An exposed strand edge poses a double chemical problem: its backbone offers hydrogen bonds only to a well-aligned partner, while the side chains around it mix greasy patches with charges. The site studied here, on the target annotated as mitochondrial palmitoyl-protein thioesterase ABHD10, was such an edge, flanked by helices. Every structure and binding outcome below came from computation, not experiment.

Target sequence: MPATAEELRYRVSVEDDELATVVTQPTGNAVSCMVLMLHGGPGGEKDGPEQLYANLARQLAELGIASVRFDFRGCGESTGRYRDMTIRRQVHEMRAVREFVDERFRPGAWVLIGESFGATIGLSDLDPAYKAIVMLWPAIWLLDGTFESYLNPEHLESAEREGFSEIDGEQIGLDFLHELQQVVDVSAPLVDLATPVLFIHGTADREVPFQQSVRAAELVGGARKVVVINDGDHCLERPHEREIVHRETVTWIAAHL

Starting minibinder: MRIFYNDDGNLFDIEDLDKLMEEMSPDIKPKFEFEPDKLTISFFDKDGEYLYEIDFINPKKEQ

The two are predicted to dock like this:
Amino acid sequence: MPATAEELRYRVSVEDDELATVVTQPTGNAVSCMVLMLHGGPGGEKDGPEQLYANLARQLAELGIASVRFDFRGCGESTGRYRDMTIRRQVHEMRAVREFVDERFRPGAWVLIGESFGATIGLSDLDPAYKAIVMLWPAIWLLDGTFESYLNPEHLESAEREGFSEIDGEQIGLDFLHELQQVVDVSAPLVDLATPVLFIHGTADREVPFQQSVRAAELVGGARKVVVINDGDHCLERPHEREIVHRETVTWIAAHL
Amino acid sequence: MRIFYNDDGNLFDIEDLDKLMEEMSPDIKPKFEFEPDKLTISFFDKDGEYLYEIDFINPKKEQ
């Protein structure tokens, strides 16, 4: 709604690439809080599956809460190639967007939402100053799920020969496969974490088992909650499921600002 | 551990809950709260202090 919020579009530079970035800013107020929204992959983009982040941004803005979302390199409207994706590179991209927003908006606080592999990226460089964290069907123990098959000999051999392998409709580069062999667990920042964390997961998630969210919540030292949706798939795209995702996420953020 | 059946015949999977409870410390004490569309399990430590909760939700059907 134009009367309650503005969508501000930027191209944020990272090396020789540009990240398509949207800041949703409530009308007329200093930015007291900025919600960083990290999309997953492969095939993800800044608006999230079935408009997840676009709709959350609108709902948060109605409560006076700003947000920023962006396409990682090789995704959506950003430049670059997905075959060059690695955790290390996406952490750099997240940092570039955070710095851009800090300079221009000087938000008083940050909140993190990580979806699927976006949660992996957020956990790979977790800011202890986040006021709240929402982990949506997060990939935390990477080889307990879909990523295990990325390391099949056929994929490794193709990537060694071609520089990439075709997996899940995307070109997955050799650098990421090597990284995956070394980085299989991004849970360490959760251990005794004081920041409030909400986890949401579906029981029928065939890409990441919902037990990961339950196990992760056991590590957190501060406030935490797990919402498990019966028969929910990886992205909880059914209307009634998505309604729960939006309500629980907005409620959690509002309660911990 | 007991599974609650709601009026729609949906089940919380007993096997998944049993596996979850087996992985937890035996000192952790669960408390169950049943609602028509939701099972809340609240966890307490050995001293009775609240730790966290899990909501298992059966989403409403679209009208």
């Amino acid at each position: 709604m134009p009367a309650t919020a503005e969508e501000l579009r930027y191209r944020v530079s990272v090396e020789d690439d540009e990240l398509a970035t949207v800041v949703t800013q409530p009308t007329g107020n200093a930015v007291s809080c900025m919600v960083l929204m990290l999309h997953g992959g492969p095939g993800g983009e800044k608006d999230g599956p079935e408009q997840l982040y676009a709709n959350l941004a609108r709902q948060l803005a109605e409560l006076g809460i700003a947000s920023v979302r962006f396409d990682f390199r090789g995704c959506g409207e950003s430049t670059g190639r997905y075959r060059d994706m690695t955790i290390r590179r996406q952490v750099h991209e997240m940092r570039a967007v955070r710095e851009f927003v800090d300079e221009r908006f000087r938000p008083g606080a940050w909140v993190l939402i990580g979806e699927s592999f976006g949660a992996t990226i957020g956990l790979s460089d977790l800011d202890p100053a986040y006021k709240a964290i929402v982990m949506l069907w997060p990939a935390i123990w990477l080889l307990d799920g879909t990523f295990e098959s990325y390391l099949n000999p056929e994929h490794l051999e193709s990537a060694e020969r071609e520089g990439f392998s075709e997996i899940d409709g995307e070109q997955i580069g050799l650098d990421f496969l090597h990284e995956l062999q070394q980085v299989v667990d991004v849970s360490a920042p959760l251990v005794d974490l004081a920041t409030p964390v909400l986890f949401i997961h579906g029981t029928a998630d065939r890409e990441v088992p919902f037990q990961q969210s339950v196990r992760a919540a056991e590590l957190v030292g501060g406030a935490r909650k797990v919402v498990v949706i019966n028969d929910g798939d990886h992205c909880l795209e059914r209307p009634h499921e998505r309604e729960i995702v939006h309500r629980e996420t907005v409620t959690w953020i509002a309660a911990h600002l | 551990m007991r599974i609650f059946y709601n009026d729609d015949g949906n089940l919380f999977d007993i096997e998944d809950l049993d596996k979850l409870m087996e992985e937890m410390s035996p000192d952790i004490k669960p408390k169950f709260e049943f609602e028509p569309d939701k099972l809340t399990i609240s966890f307490f430590d050995k001293d009775g202090e609240y730790l966290y909760e899990i909501d298992f939700i059966n989403p409403k059907k679209e009208q």

The binder had 63 residues, so all residues numbered above 200 belong to the target. Its third strand paired with the backbone of V226, V228 and N230, and its first helix lay against F210 and V214. Each round tested swaps on the working design, the best sequence so far.

## Round 1: Aromatics on the strand

I54Y and I57W enlarged two strand residues. I54 had touched V214 and V226, while I57 had met V227 and I244 and formed backbone hydrogen bonds with V228 and N230. Predicted affinity fell sharply, and both swaps were dropped. No reliable binding arrangement emerged, perhaps because one or both rings crowded the paired strands.

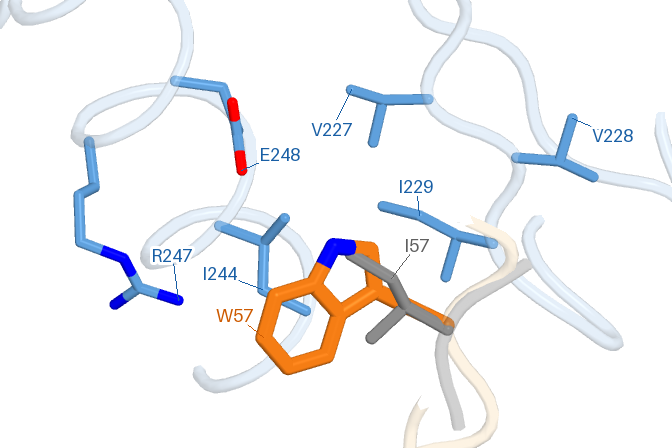
I57W is shown near V227, I229 and I244, with the old side chain gray, the new one orange and target residues blue. Throughout, dashed lines are the polar contacts of just the one model drawn; the description keeps to bonds found in a majority of the models.

## Round 2: Two lysines and a phenylalanine

D16K and L20F changed helix residues that had touched F210 and V214, respectively. Y52K replaced a strand ring lying against A217, E218 and R224. The variant scored far below the starting design and was discarded. Its placement was uncertain, so contacts could not reveal which swap was responsible.

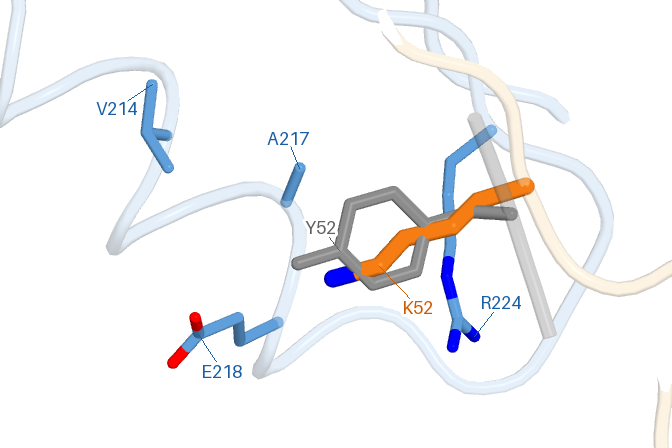
Y52K is shown with target V214, A217, E218 and R224.

## Round 3: Strand and tail

I54V shortened the side chain facing V214 and V226, N58I replaced a loop residue hydrogen-bonded to N230, and Q63W changed a terminus that grazed H240. The set was computed to be strongly unfavorable and was rejected.

V54 touched V226 and V228, I58 met N230 without the hydrogen bond, and W63 found no lasting partner. L51 also lost its backbone bond to R224. The missing polar contacts may have contributed.

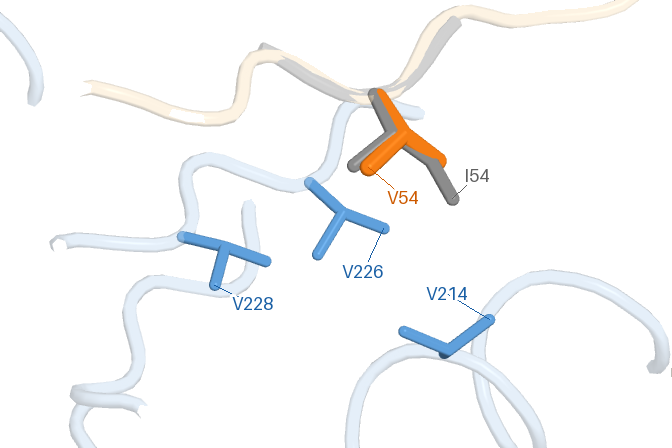
I54V appears beside target V214, V226 and V228.

## Round 4: Proline at position 53

E53P replaced a strand glutamate whose backbone had bonded to V226. Predicted affinity increased, and this became the working design.

P53 kept that bond and rested against K225, although L51 lost its backbone bond to R224. Proline cannot donate a backbone hydrogen bond, but its carbonyl still accepts one. Its ring probably added contact while restraining the strand in a suitable shape.

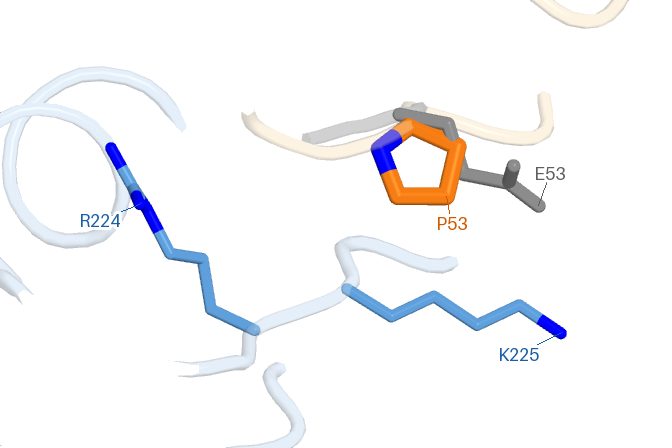
E53P is shown next to target R224 and K225.

## Round 5: Leucine at position 16

D16L changed a helix aspartate that had no consistent target contact in the working design. Predicted affinity was essentially unchanged, so the swap was not kept. L16 reached F210, a reasonable nonpolar match, but a new contact need not bring a net gain.

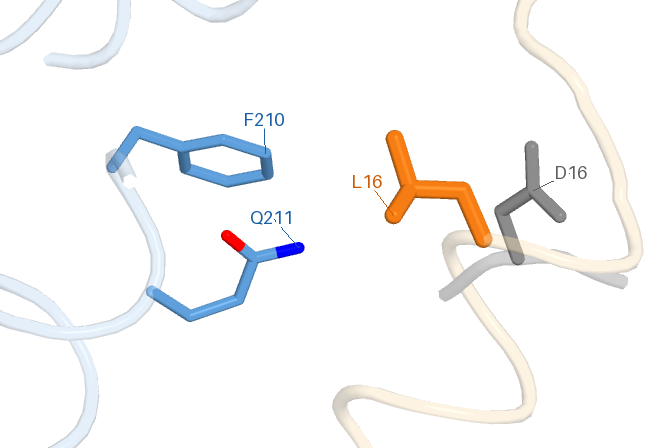
D16L appears with target F210 and Q211.

## Round 6: Loops and position 53

N10I, S25V and E62M altered loops, and P53E restored the strand glutamate. N10 had brushed N230 and D231, S25 had made a backbone hydrogen bond to E218, E62 had grazed H240, and P53 had touched K225. The variant scored below the working design and was set aside.

M62 reached I244, but I10 had no stable contact, V25 scarcely met E218, and P59 left H240. E53 lost the K225 contact, and round 4 suggested that this reversal explained part of the decline.

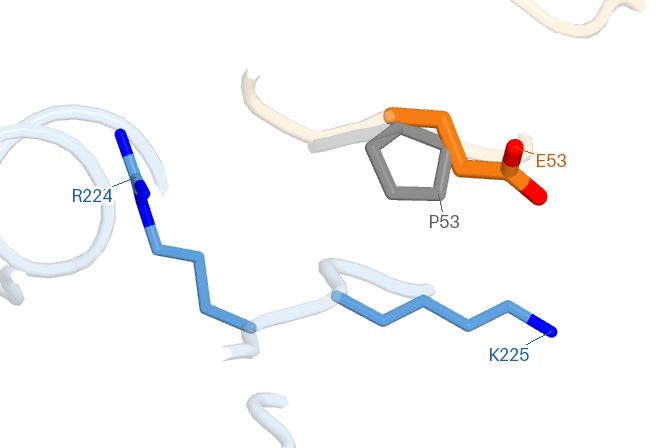
P53E is shown beside target R224 and K225.

## Round 7: Helix, loop and strand

L20M changed a helix residue then touching Q211, S25K changed the loop residue bonded to E218, and F56D replaced the strand ring against V228. Predicted affinity decreased steeply, and none was retained. The binder could not be placed with confidence. Putting a carboxylate beside nonpolar V228 was one plausible cost.

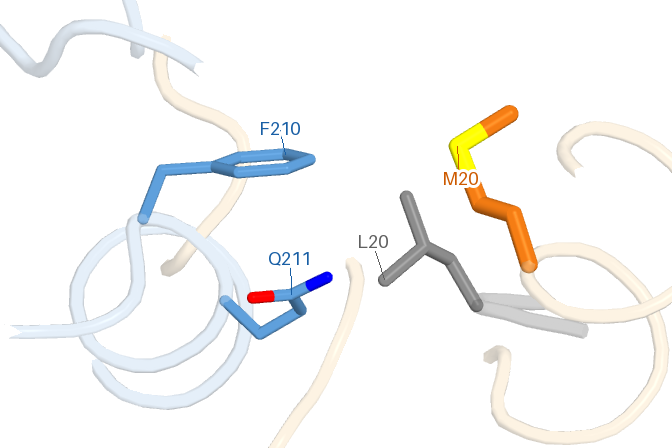
L20M is shown near target F210 and Q211, with the variant laid onto the earlier design's pose.

## Round 8: The middle of the strand

I54F, D55M and F56Y came with the loop swap F12H. I54 had touched V214 and V226, D55 had formed a salt bridge with K225, F56 had met V228, and F12 had skimmed N230. The combination was computed to be unfavorable, leaving the working design in place.

F54 added V228, Y56 hydrogen-bonded to N230, and H12 made no regular contact. M55 kept the backbone pairing and lay against K225 and V227, but losing the salt bridge may have outweighed these additions.

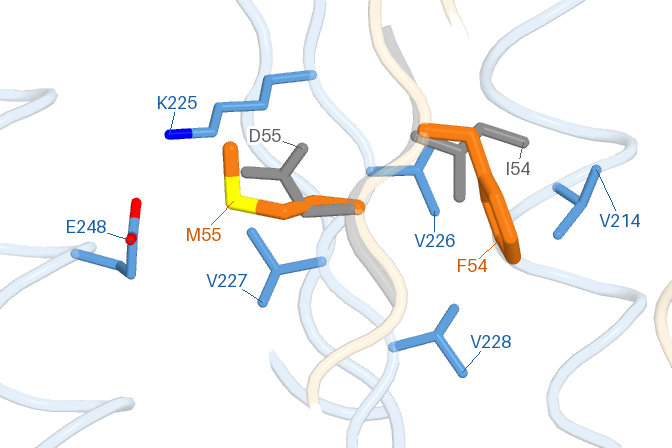
D55M and I54F appear among target V214, K225, V226, V227, V228 and E248.

## Round 9: Valine at position 54

I54V, this time alone, trimmed the strand residue touching V214 and V226. It scored about level with the working design and was not adopted. V54 retained only V226, while the binder's helix gained contacts with T203 and Q211 and M24 left E218. The large drop in round 3 therefore probably involved the other swaps.

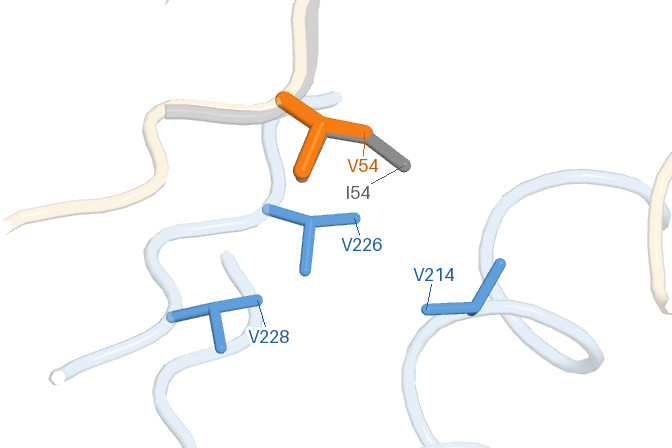
I54V is shown with target V214, V226 and V228.

## Round 10: Along the strand edge

P53N, F56L and N58T replaced side chains that had rested against K225, V228 and N230, respectively. Predicted affinity fell, and the set was dropped.

L56 touched V228 and N230, T58 only brushed N230, and I57 lost V227. N53 kept its backbone bond but gave up K225, again suggesting that the proline ring mattered.

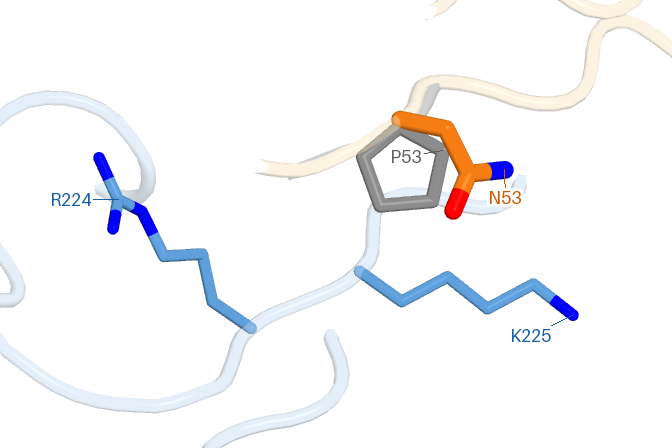
P53N appears next to target R224 and K225.

## Round 11: Two aspartates and two rings

D16L in the helix and D37G in a loop removed aspartates with no persistent target contact. On the strand, Y52F changed the ring against A217 and R224, and F56V shrank the one against V228. The variant scored above the working design, and all four swaps were carried forward.

L16 touched T203 and F210, F52 kept the tyrosine's partners, V56 just reached V228, and G37 stayed unengaged. Elsewhere, E23 gained Q211 and V214, and S25 added a hydrogen bond to E218. The helix may have settled more snugly, though D16L alone had been neutral and no single swap could be credited.

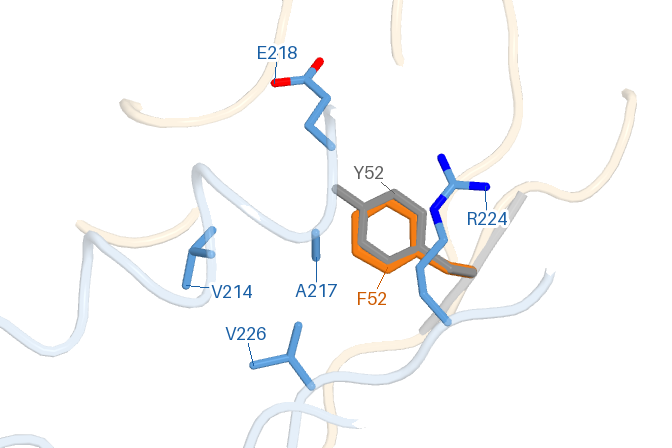
Y52F is shown among target V214, A217, E218, R224 and V226.

## Round 12: Two loop positions

S25P replaced the serine hydrogen-bonded to E218, and K60Y replaced a lysine that grazed H240. Predicted affinity rose, and both entered the working design.

P25 leaned on E218 and Y60 on H240. M24 gained V214 and E62 formed a salt bridge with R247, while I28 lost E218. A stiffer loop or a better-seated tail could have compensated for the missing hydrogen bonds.

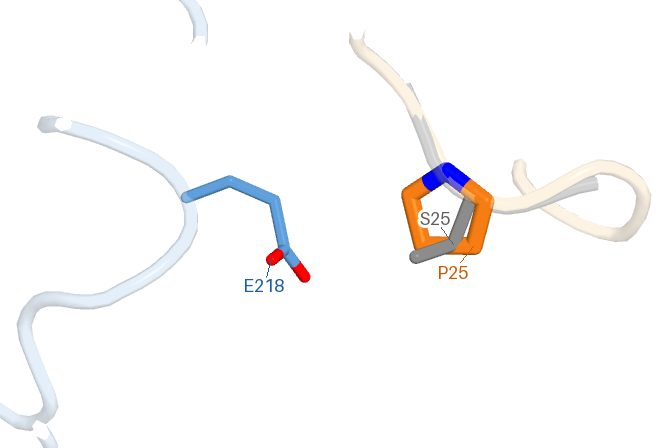
S25P is shown beside target E218.

## Round 13: Moving the strand's charge

L51D changed a residue in slight contact with R224, P53D removed the ring against K225, and D55L replaced that lysine's salt-bridge partner. The variant scored far below the working design and was rejected.

D51 formed a salt bridge with R224 and L55 touched V227, but neither D53 nor L55 engaged K225. Contacts with V214 and A217 were also lost elsewhere. The new charge pair apparently could not make up for these losses.

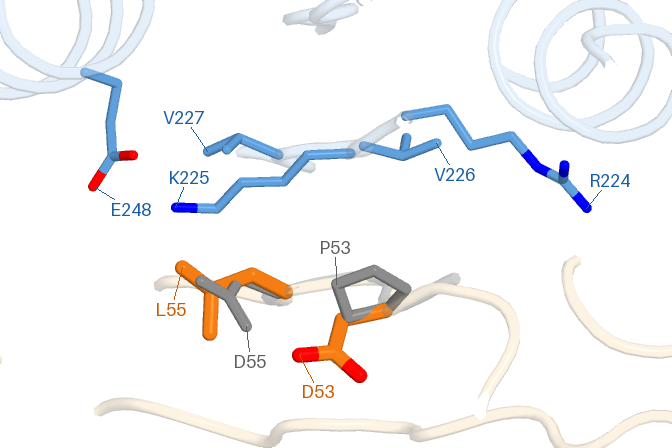
D55L and P53D appear with target R224, K225, V226, V227 and E248.

## Round 14: An amide and an isomer

E23Q neutralized a helix residue lying against Q211, V214 and R215, while L51I reshaped a strand residue that brushed R224. Predicted affinity decreased, so neither was kept.

Q23 hydrogen-bonded to the backbone of Q211 but lost R215, and I51 remained marginal. K19 left F210 and Q211, and M24 left V214. The glutamate's charge may have helped position the helix.

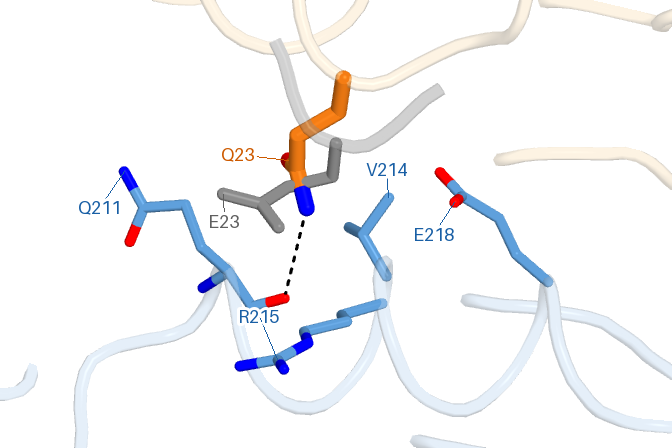
E23Q is shown among target Q211, V214, R215 and E218.

## Round 15: Branched side chains and an aspartate

L20I changed the helix contact with F210 and V214, I54V the strand contact with V214 and V226, and Y60D the loop contact with H240. Together they were computed to be favorable and were kept.

I20 held the same partners, and V54 retained V226. D60 formed a salt bridge with R238, and E23 gained one with R215. Since I54V had earlier been neutral, these charge pairs were a plausible, though unisolated, source of the gain.

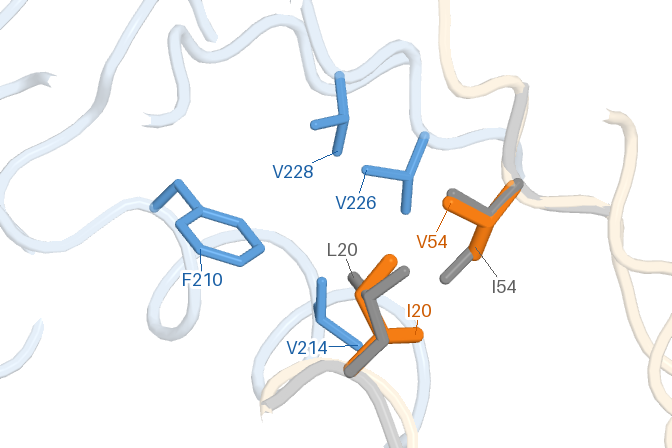
L20I and I54V appear with target F210, V214, V226 and V228.

## What the predictions favored

Round 15 gave the best design, with predicted affinity far above the start. It carried D16L, L20I, S25P, D37G, Y52F, E53P, I54V, F56V and K60D.

Final sequence: MRIFYNDDGNLFDIELLDKIMEEMPPDIKPKFEFEPGKLTISFFDKDGEYLFPVDVINPDKEQ

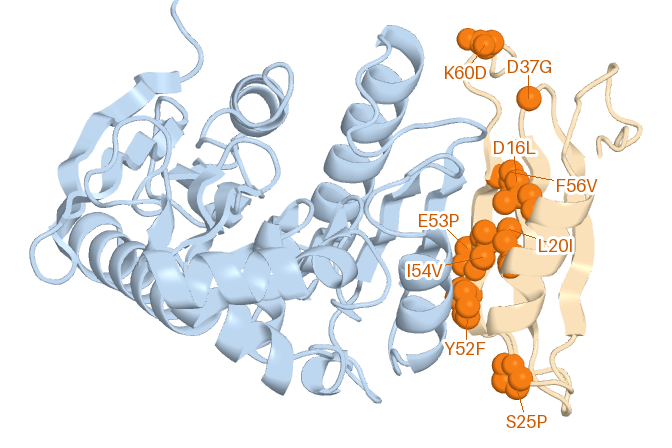
The final complex is shown with the target pale blue, the binder pale orange and side chains that differ from the start as orange spheres.

The predictions favored a binder strand paired through positions 53, 55 and 57 with target V226, V228 and N230. Proline at 53 had the clearest support. Around it, the best design had an aromatic ring at 52, aspartate at 55 for K225, and modest branched side chains at 54, 56 and 57.

On the binder's helix, the favored combination placed aliphatic residues at 16 and 20 against F210, with glutamate at 23 facing R215. In the loops, it placed proline at 25 against E218 and acids at 60 and 62 opposite R238 and R247.

The changes to avoid, on the less certain evidence of grouped swaps, were aromatic bulk at 54 or 57, lysine at 52, aspartate at 56, replacement of N58, and removal of the negative charge at 23 or 55.